# Side-chain swaps in a minibinder against the arginine repressor

The target was the arginine repressor from Gammaproteobacteria.

Target sequence: MIVRDQSSLLLNTLRELLTAKVVHTQADIQAALRERGITANQSKISRCLHKLGAVKTKNETGQVVYQLLKEPAPIPTSPTLTQLITDIVHNEMMIIIHTSPGSASLIARILDHQQQKLGILGTVAGDDTIIVIPASIKTLRQTLNSIKSSLHLHLP

Starting minibinder: GLREAIREFLRADPKSDQEEKRLGEDIVREIEDYRRRGELPPRDLRDVFRAILYLLDHQLAELAERAIEALPQ

A model of the two together, with the target as the first chain:
């Protein structure tokens, strides 16, 4: 059972919309949120846009849209976080990270912040399992070693 | 207990960034207090992880770091 925090859902949905660079007004944003089942008045949307550092600028087609300029804050790596990881395995195409129950999303957040550095195309997190897709299967071992080094892992 | 306090924190609707930061400081202090007393068992950690993710999503990374450091080793 997933207990959703509505405030975090709003902020994360806004991040997705702003990354797509397709919304021109706060009314567009409100409508897009409502389409996804999120009700927020314009006062709340404005505060969230400010919190996220959203600005109006031109997209690739020259249209003025809302987009993000503010980079997500880095998560500090610590020995406490590395202890949440219980195993890391792989096949020819992807890497699987097993974690303490409930911590997969936290660990995945760390990896997502460093995707280009680590050679990660993307991640999917469950409750205690993360699927990591490397940027290329040819570099999977480099990605695996980079993950272990970045998280200070010494797993076999 | 701590789990109920965290769930209340996650469902709060603060009206300002200052109020949100104060609520975040309060819940992190409570997590730290439970850890110091040895009262942070594995079953409560799921809710602590949810609080940490909330703090990260809400641009309160320094508070998230404090909560991470309170996790059992």
């Amino acid at each position: 059972m997933i207990v959703r925090d509505q405030s975090s859902l709003l902020l994360n949905t806004l991040r997705e919309l702003l990354t797509a660079k397709v919304v021109h007004t706060q009314a567009d944003i409100q409508a897009a949120l409502r389409e996804r089942g999120i009700t927020a008045n314009q006062s709340k949307i404005s505060r969230c846009l400010h919190k996220l550092g959203a600005v109006k600028t031109k997209n690739e087609t020259g249209q003025v849209v809302y987009q993000l300029l503010k980079e997500p804050a880095p998560i500090p790596t610590s020995p406490t976080l590395t202890q949440l990881i219980t195993d890391i395995v792989h096949n020819e195409m992807m890497i699987i990270i097993h974690t303490s129950p409930g911590s997969a999303s936290l660990i995945a957040r760390i990896l997502d912040h460093q995707q280009q550095k680590l050679g990660i195309l993307g991640t999917v997190a469950g409750d205690d399992t993360i699927i990591v897709i490397p940027a290329s299967i040819k570099t999977l071992r480099q990605t695996l070693n980079s993950i272990k080094s970045s998280l200070h892992l010494h797993l076999p | 207990g701590l789990r109920e306090a965290i769930r209340e924190f996650l469902r709060a609707d603060p009206k300002s960034d200052q109020e949100e930061k104060r609520l975040g400081e309060d819940i992190v202090r409570e997590i730290e207090d439970y850890r110091r007393r040895g009262e942070l068992p594995p079953r409560d950690l799921r809710d602590v992880f949810r609080a940490i993710l909330y703090l990260l999503d809400h641009q309160l990374a320094e508070l998230a770091e404090r909560a991470i450091e309170a996790l059992p080793q």

All structures and binding effects described here were predicted by computer, and none was measured in a laboratory.

## Phe49Arg

For Phe49Arg, the predicted binding verdict was strongly unfavorable. In the binder's third helix, Phe49 had rested against the target's Leu84, Gly102 and Ser103. The mutant could not be placed reliably on the target, probably because a flexible, charged side chain suited this largely nonpolar spot poorly. The starting sequence remained the working design.

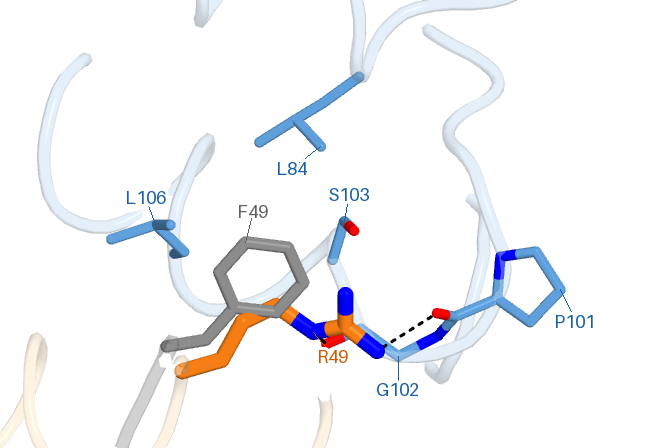
Phe49Arg near target Leu84, Gly102 and Ser103, with the old side chain gray, the new one orange and target residues blue. The close-ups each come from a single predicted structure, whose polar contacts are dashed; the text goes by what most predictions agree on, which may be fewer bonds.

## Ile52Ala and Tyr54Phe

Compared with the working design, Ile52Ala with Tyr54Phe computed as sharply negative for binding. Both sites lay in the third helix, where Ile52 had touched target Leu106 and Tyr54 had touched target Asp5. No dependable complex emerged, and the pair was dropped. Either the lost hydrophobic bulk or the missing hydroxyl could have been responsible.

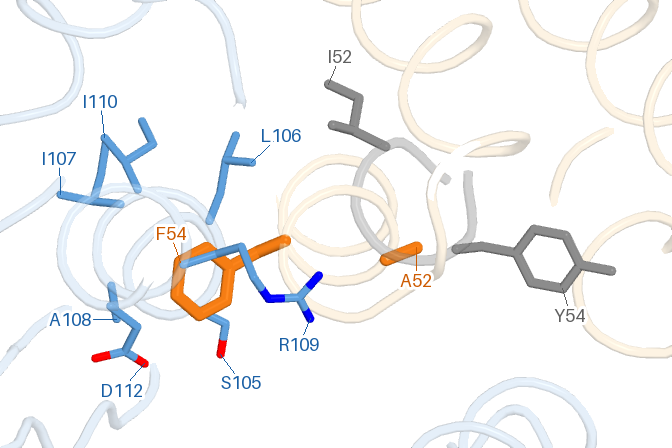
Ile52Ala and Tyr54Phe, overlaid on the earlier pose, near target Leu106, Arg109 and Ile110.

## Ala61Pro

Against the working design, Ala61Pro won on predicted affinity and was kept. At the start of the fourth helix, Ala61 had grazed target Ala73. Proline also brushed target Pro74, while binder Leu53 lost contact with target Leu106. These small changes hardly explained the gain. Proline restricts the backbone and often fits a helix's first turn, so it may have steadied the local shape.

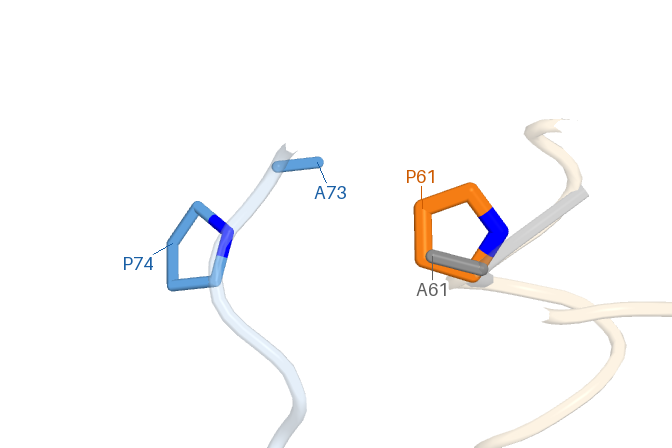
Ala61Pro beside target Ala73 and Pro74.

## Ser16Gln

Here Ser16Gln greatly lowered predicted binding and was discarded. Ser16, in the loop before the second helix, had only skimmed target Arg47, yet the mutant had no convincing docked arrangement. The contacts offered no explanation, though a small serine can help cap a helix in a way glutamine may not.

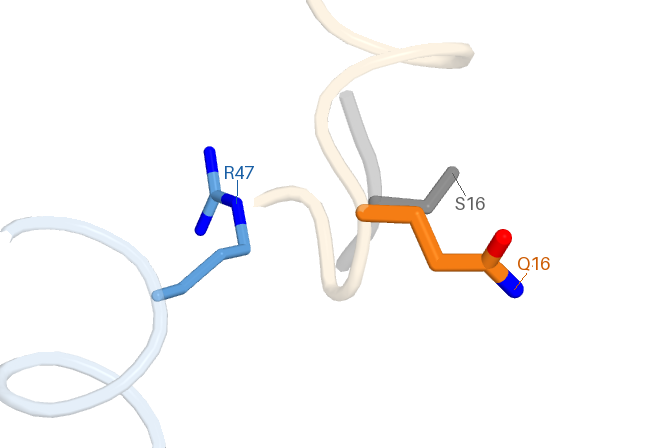
Ser16Gln, overlaid on the earlier pose, near target Arg47.

## Phe49Tyr and Leu53Glu

Phe49Tyr and Leu53Glu, both in the binder's third helix, strengthened modelled binding and were carried forward. Tyr49 kept the old ring's contacts with target Leu84, Gly102 and Ser103 and added Leu106. Leu53 had simply leaned on target Ser105 and Arg109. Glu53 retained that packing, reached Leu106, hydrogen-bonded to Ser105 and the Leu106 backbone, and formed a salt bridge with Arg109.

Binder Arg50 also gained hydrogen bonds to target Ser105 and the Gly102 backbone. The patch seemed to welcome polar groups alongside an aromatic ring, but neither swap could take the credit alone.

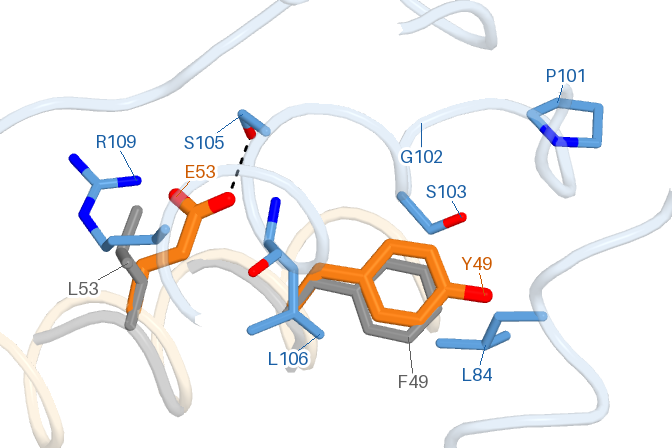
Phe49Tyr and Leu53Glu with target Leu84, Gly102, Ser103, Ser105, Leu106 and Arg109.

## His58Leu and Gln59Arg

The His58Leu and Gln59Arg mutant was expected to bind about as strongly as the working design, which stayed. His58, ending the third helix, had hydrogen-bonded to target Ser7 and Ser8 and touched Leu11. Leu58 instead made a backbone hydrogen bond to target Lys51. In the following loop, Arg59 kept glutamine's contact with Lys51 and bonded to its backbone.

Binder Asp17 and Glu20 gained salt bridges to target Arg47, while Glu53 lost its bridge to Arg109. Gains and losses apparently canceled.

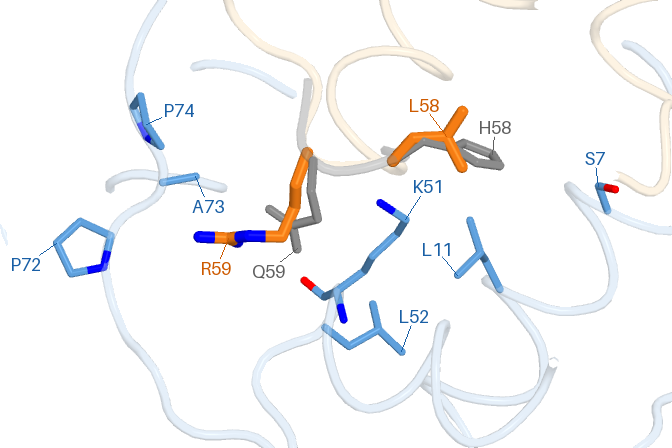
His58Leu and Gln59Arg near target Ser7, Leu11 and Lys51.

## Tyr49Asp and Arg50Ile

For Tyr49Asp with Arg50Ile, the computed verdict was heavily unfavorable, and both were rejected. The swaps removed the ring lying against target Leu84 and Leu106, along with the arginine that bonded to Gly102 and Ser105. No trustworthy pose was found. The result agreed with position 49 preferring an aromatic ring to a charge, although losing Arg50 may also have mattered.

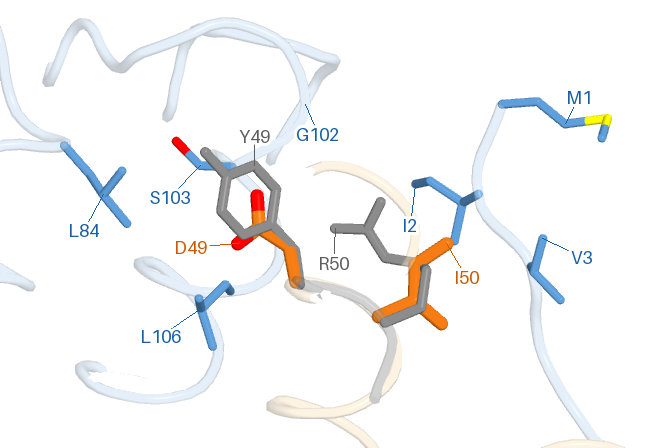
Tyr49Asp and Arg50Ile, overlaid on the earlier pose, near target Leu84, Gly102, Ser103 and Leu106.

## Glu20Gln and Glu53Met

Set beside the working design, Glu20Gln with Glu53Met came out negative for predicted binding and was not kept. In the second helix, Glu20 had formed a salt bridge with target Lys51, whereas neutral Gln20 found no lasting partner. Met53 lay against target Ser105 and Arg109 without glutamate's polar bonds. The binder shifted, and its Arg50 lost its hydrogen bonds. This mutant alone could not show which missing charge mattered.

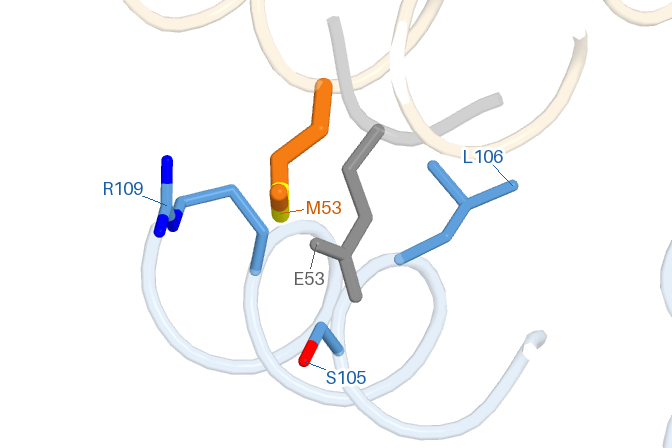
Glu53Met with target Ser105, Leu106 and Arg109.

## Leu56Gln

Leu56Gln lost to the working design by a wide margin in predicted affinity. Leu56, in the third helix, had made only light contact with target Arg15, Pro76, Leu106 and Ile110. With glutamine, the model settled on no reliable complex, so leucine stayed. Those mostly hydrophobic surroundings probably offered an amide little in return for shedding its water.

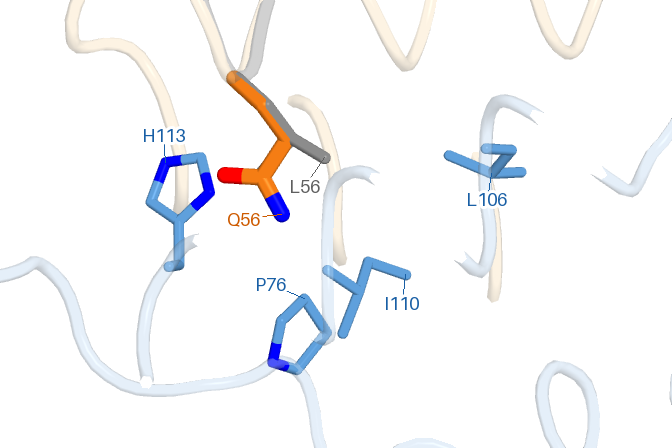
Leu56Gln, overlaid on the earlier pose, near target Pro76, Leu106, Ile110 and His113.

## Glu53Met

On its own, Glu53Met kept predicted binding roughly steady, and Glu53 was retained. Methionine preserved the packing against target Ser105, Leu106 and Arg109 but gave up the hydrogen bonds and salt bridge. Binder Arg50 again lost its bonds, while Glu65 gained one to target Thr77.

Glutamate's charge therefore appeared dispensable here, perhaps because a long nonpolar chain covered the same surface. The earlier paired loss more likely came from Glu20Gln or from the combination.

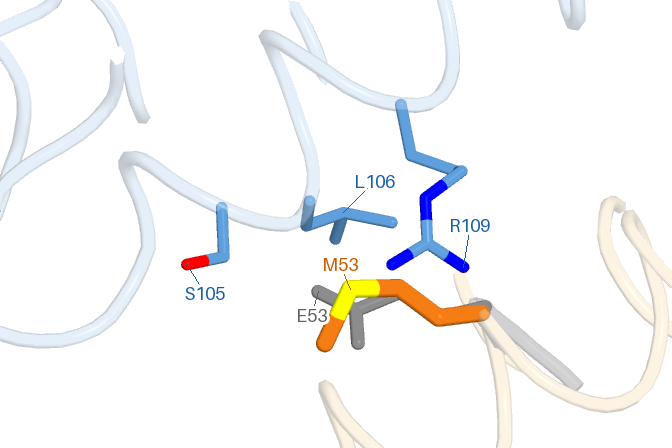
Glu53Met beside target Ser105, Leu106 and Arg109.

## Asp57His and Glu69Arg

Asp57His with Glu69Arg weakened the binder's computed hold on the target and was set aside. Asp57, in the third helix, had formed a salt bridge with target Arg109. Histidine hydrogen-bonded to Arg109 and the backbone of target Ser8, but the bridge vanished, as did the one from binder Glu53. Position 69, in the fourth helix, only grazed target Ser78 and Thr80 with either side chain. Leaving Arg109 without an acidic partner was a plausible, though not isolated, cause.

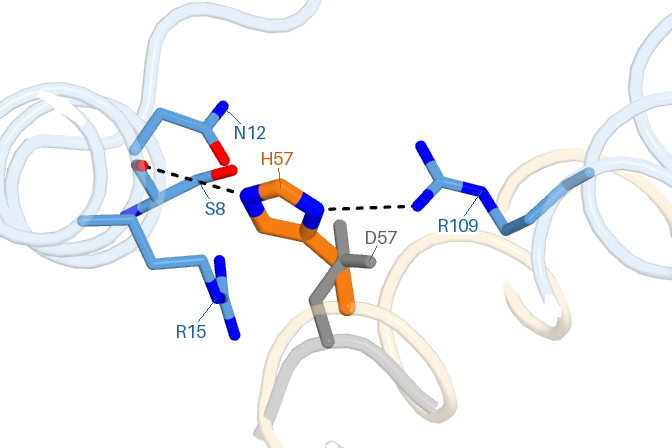
Asp57His with target Ser8, Asn12, Arg15 and Arg109.

## Lys21Tyr and Ile68Ala

The Lys21Tyr and Ile68Ala mutant was predicted to bind more strongly and became the working design. Lys21, in the second helix, had lacked a steady partner, while Tyr21 lay against Thr57, Lys58 and Val64 in the target's strands. In the fourth helix, Ala68 kept isoleucine's contact with target Leu81 and added a backbone hydrogen bond to Thr80.

The binder also moved. Its Asp17 gained a hydrogen bond to target Ser46 and a salt bridge to Lys56, while Glu20 left Lys51 and His58 left Ser7 and Ser8. The ring may have supplied a new foothold and the alanine room to settle, but their effects were not separated.

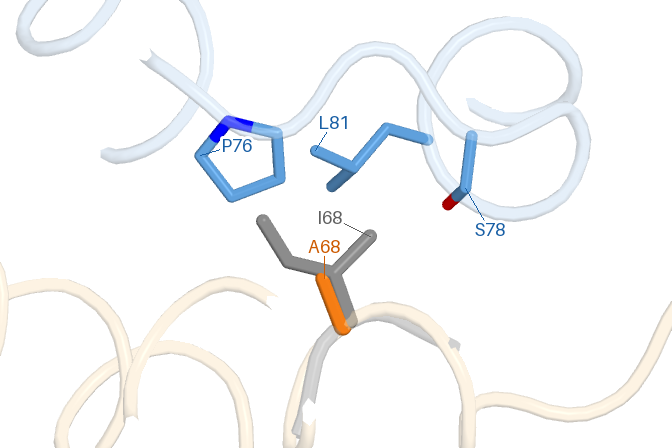
Ile68Ala near target Pro76, Ser78 and Leu81, with the old binder overlaid on the new pose.

## Arg46His and Pro61Trp

For Arg46His with Pro61Trp, the modelled verdict was unfavorable, and neither was adopted. In the third helix, His46 still touched target Gly102 but lacked arginine's salt bridge to Asp127. Trp61 kept proline's contact with target Val55 and extended to Ala73 and His113. The extra surface apparently did not make up for losing the bridge, proline's rigidity, or both.

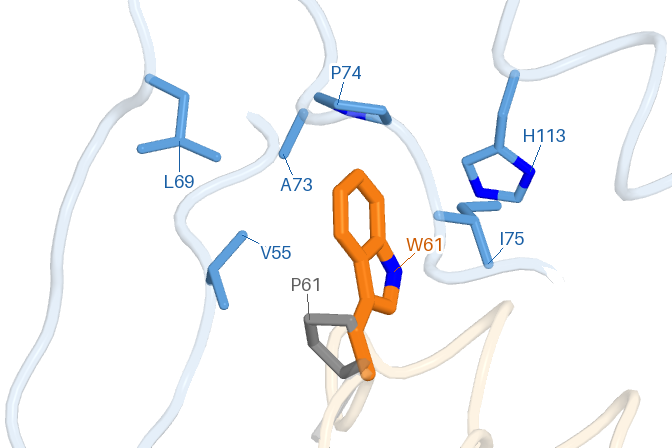
Pro61Trp among target Val55, Ala73, Pro74 and His113.

## Gln59Ala and Leu60Glu

Relative to the working design, Gln59Ala with Leu60Glu computed as severely negative for binding and was dropped. In the loop after the third helix, Gln59 had hydrogen-bonded to target His50, nestled against Gly53 and Ala54, and paired backbones with Lys56. Leu60 had also rested on Lys56. The mutant gave no credible pose, suggesting that a possible charge pair with that lysine could not replace the loop's close fit.

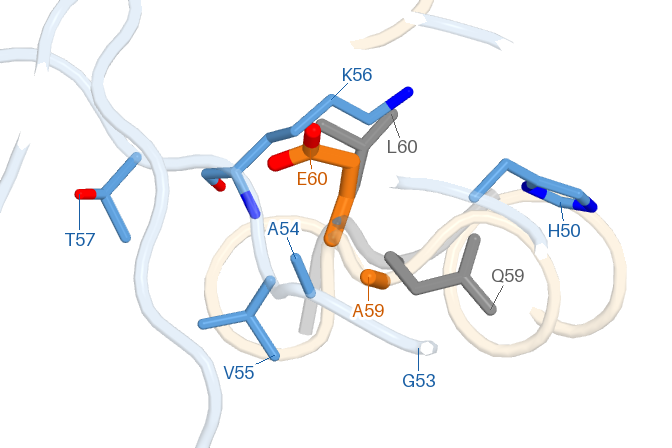
Gln59Ala and Leu60Glu, overlaid on the earlier pose, near target His50, Gly53, Ala54 and Lys56.

## Tyr21Trp and Glu53Leu

Tyr21Trp with Glu53Leu fell behind the working design on predicted affinity and was rejected. Tryptophan touched the same target residues as tyrosine. Leu53 met target Ile75, Leu106 and Arg109 but made no polar bonds and left Ser105. Elsewhere, binder Arg46 lost its bridge to Asp127 and Tyr49 left Leu84. Since methionine had been tolerated at position 53, poor fit of branched leucine or bulkier tryptophan seemed likelier than lost charge alone.

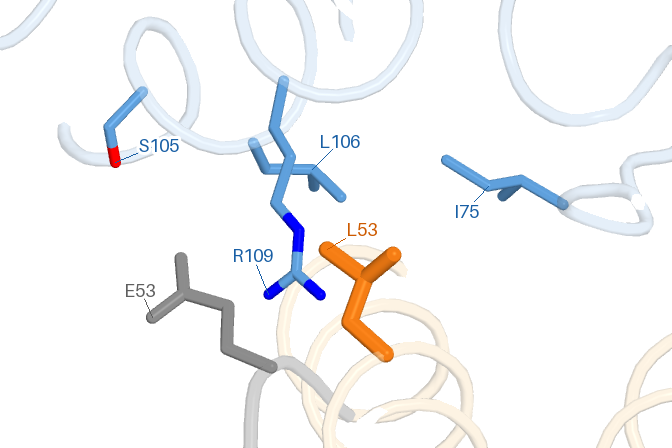
Glu53Leu with target Ile75, Ser105, Leu106 and Arg109.

## Leu56Ala and Leu60Ile

Here Leu56Ala with Leu60Ile markedly lowered computed binding, and both leucines stayed. Leu56 had brushed target Ile75, Pro76, Leu106, Ile110 and His113, whereas alanine contacted only Ile75. Ile60 still rested on target Lys56. Binder Arg46 lost its Asp127 bridge, and Tyr49 slipped off Leu84 and Gly102. Together with Leu56Gln, this suggested that leucine filled an important hydrophobic space, though Ile60 may have contributed.

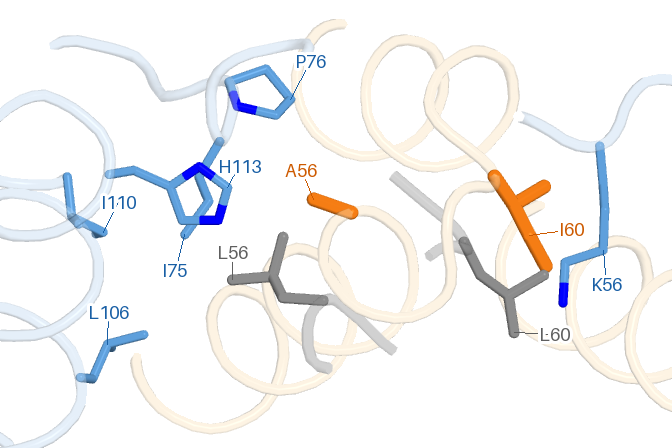
Leu56Ala and Leu60Ile near target Lys56, Ile75, Leu106 and Ile110.

## Asp17Asn and Glu65Ser

Asp17Asn with Glu65Ser left predicted binding essentially as it was, so the working design stood. Asp17, in the second helix, had hydrogen-bonded to target Ser46 and Tyr66 and formed a salt bridge with Lys56. Asparagine instead hydrogen-bonded to Lys56 and the backbone of target His24. In the fourth helix, Ser65 only skimmed target Pro76, where glutamate had made firmer contact. A similarly sized amide seemed able to find substitute bonds.

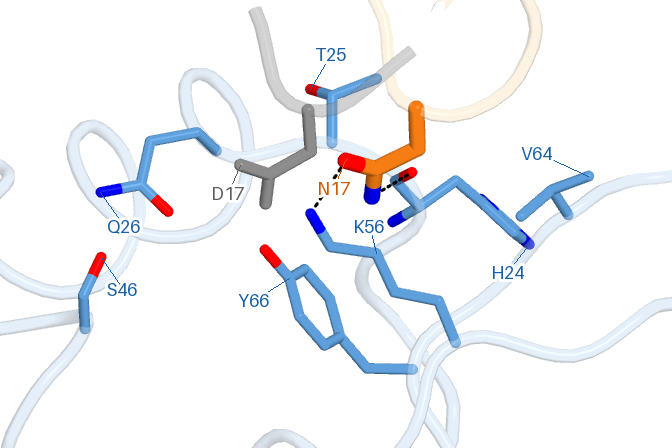
Asp17Asn among target His24, Ser46, Lys56, Val64 and Tyr66.

## Asp17Glu and Ala64Arg

The Asp17Glu and Ala64Arg mutant was expected to bind far less strongly and was discarded. No reliable complex was obtained. Glutamate kept the charge but may have been too long for the niche among target Ser46, Lys56 and Tyr66. Equally, arginine may have crowded target Pro76, which Ala64 in the fourth helix had only just reached.

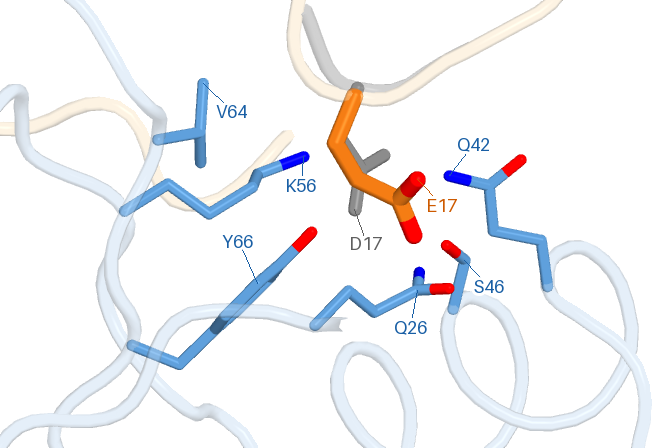
Asp17Glu, overlaid on the earlier pose, near target Ser46, Lys56 and Tyr66.

## What this target wants from a binder

The best design carried Lys21Tyr, Phe49Tyr, Leu53Glu, Ala61Pro and Ile68Ala. It was predicted to bind far better than the start, with a confidently modelled interface.

Final sequence: GLREAIREFLRADPKSDQEEYRLGEDIVREIEDYRRRGELPPRDLRDVYRAIEYLLDHQLPELAERAAEALPQ

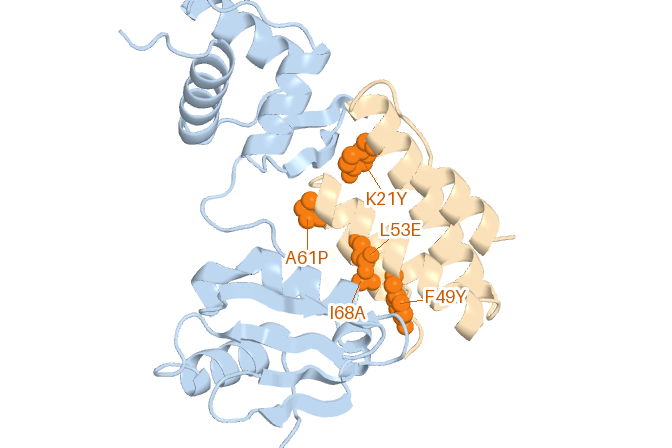
The final complex, with the target pale blue, the binder pale orange and side chains that differ from the start as orange spheres.

The predictions favored a hydrophobic center on the binder's third helix: an aromatic ring at 49 against target Leu84 and Leu106, Ile52 against Leu106, and leucine at 56. Around it, they favored Arg46 facing target Asp127, Arg50 bonding to Gly102 and Ser105, and Asp57 facing Arg109. Position 53 accepted glutamate or methionine.

Along the target's strands, the preferred design placed binder Tyr21 against Thr57, Lys58 and Val64, a short polar residue at 17 and glutamate at 20 near Lys56, and Gln59 and Leu60 in the adjoining loop. Proline at 61 and alanine at 68 completed it. Many of these preferences came from paired swaps and remained tentative individually.

The predictions argued against a charge at 49, a polar or tiny residue at 56, glutamine at 16 and, less certainly, leaving target Arg109 or Asp127 without a charged partner or lengthening the side chains at 17 and 64. Lightly touching positions were not safe to change by default, and extra contacts alone did not ensure stronger predicted binding.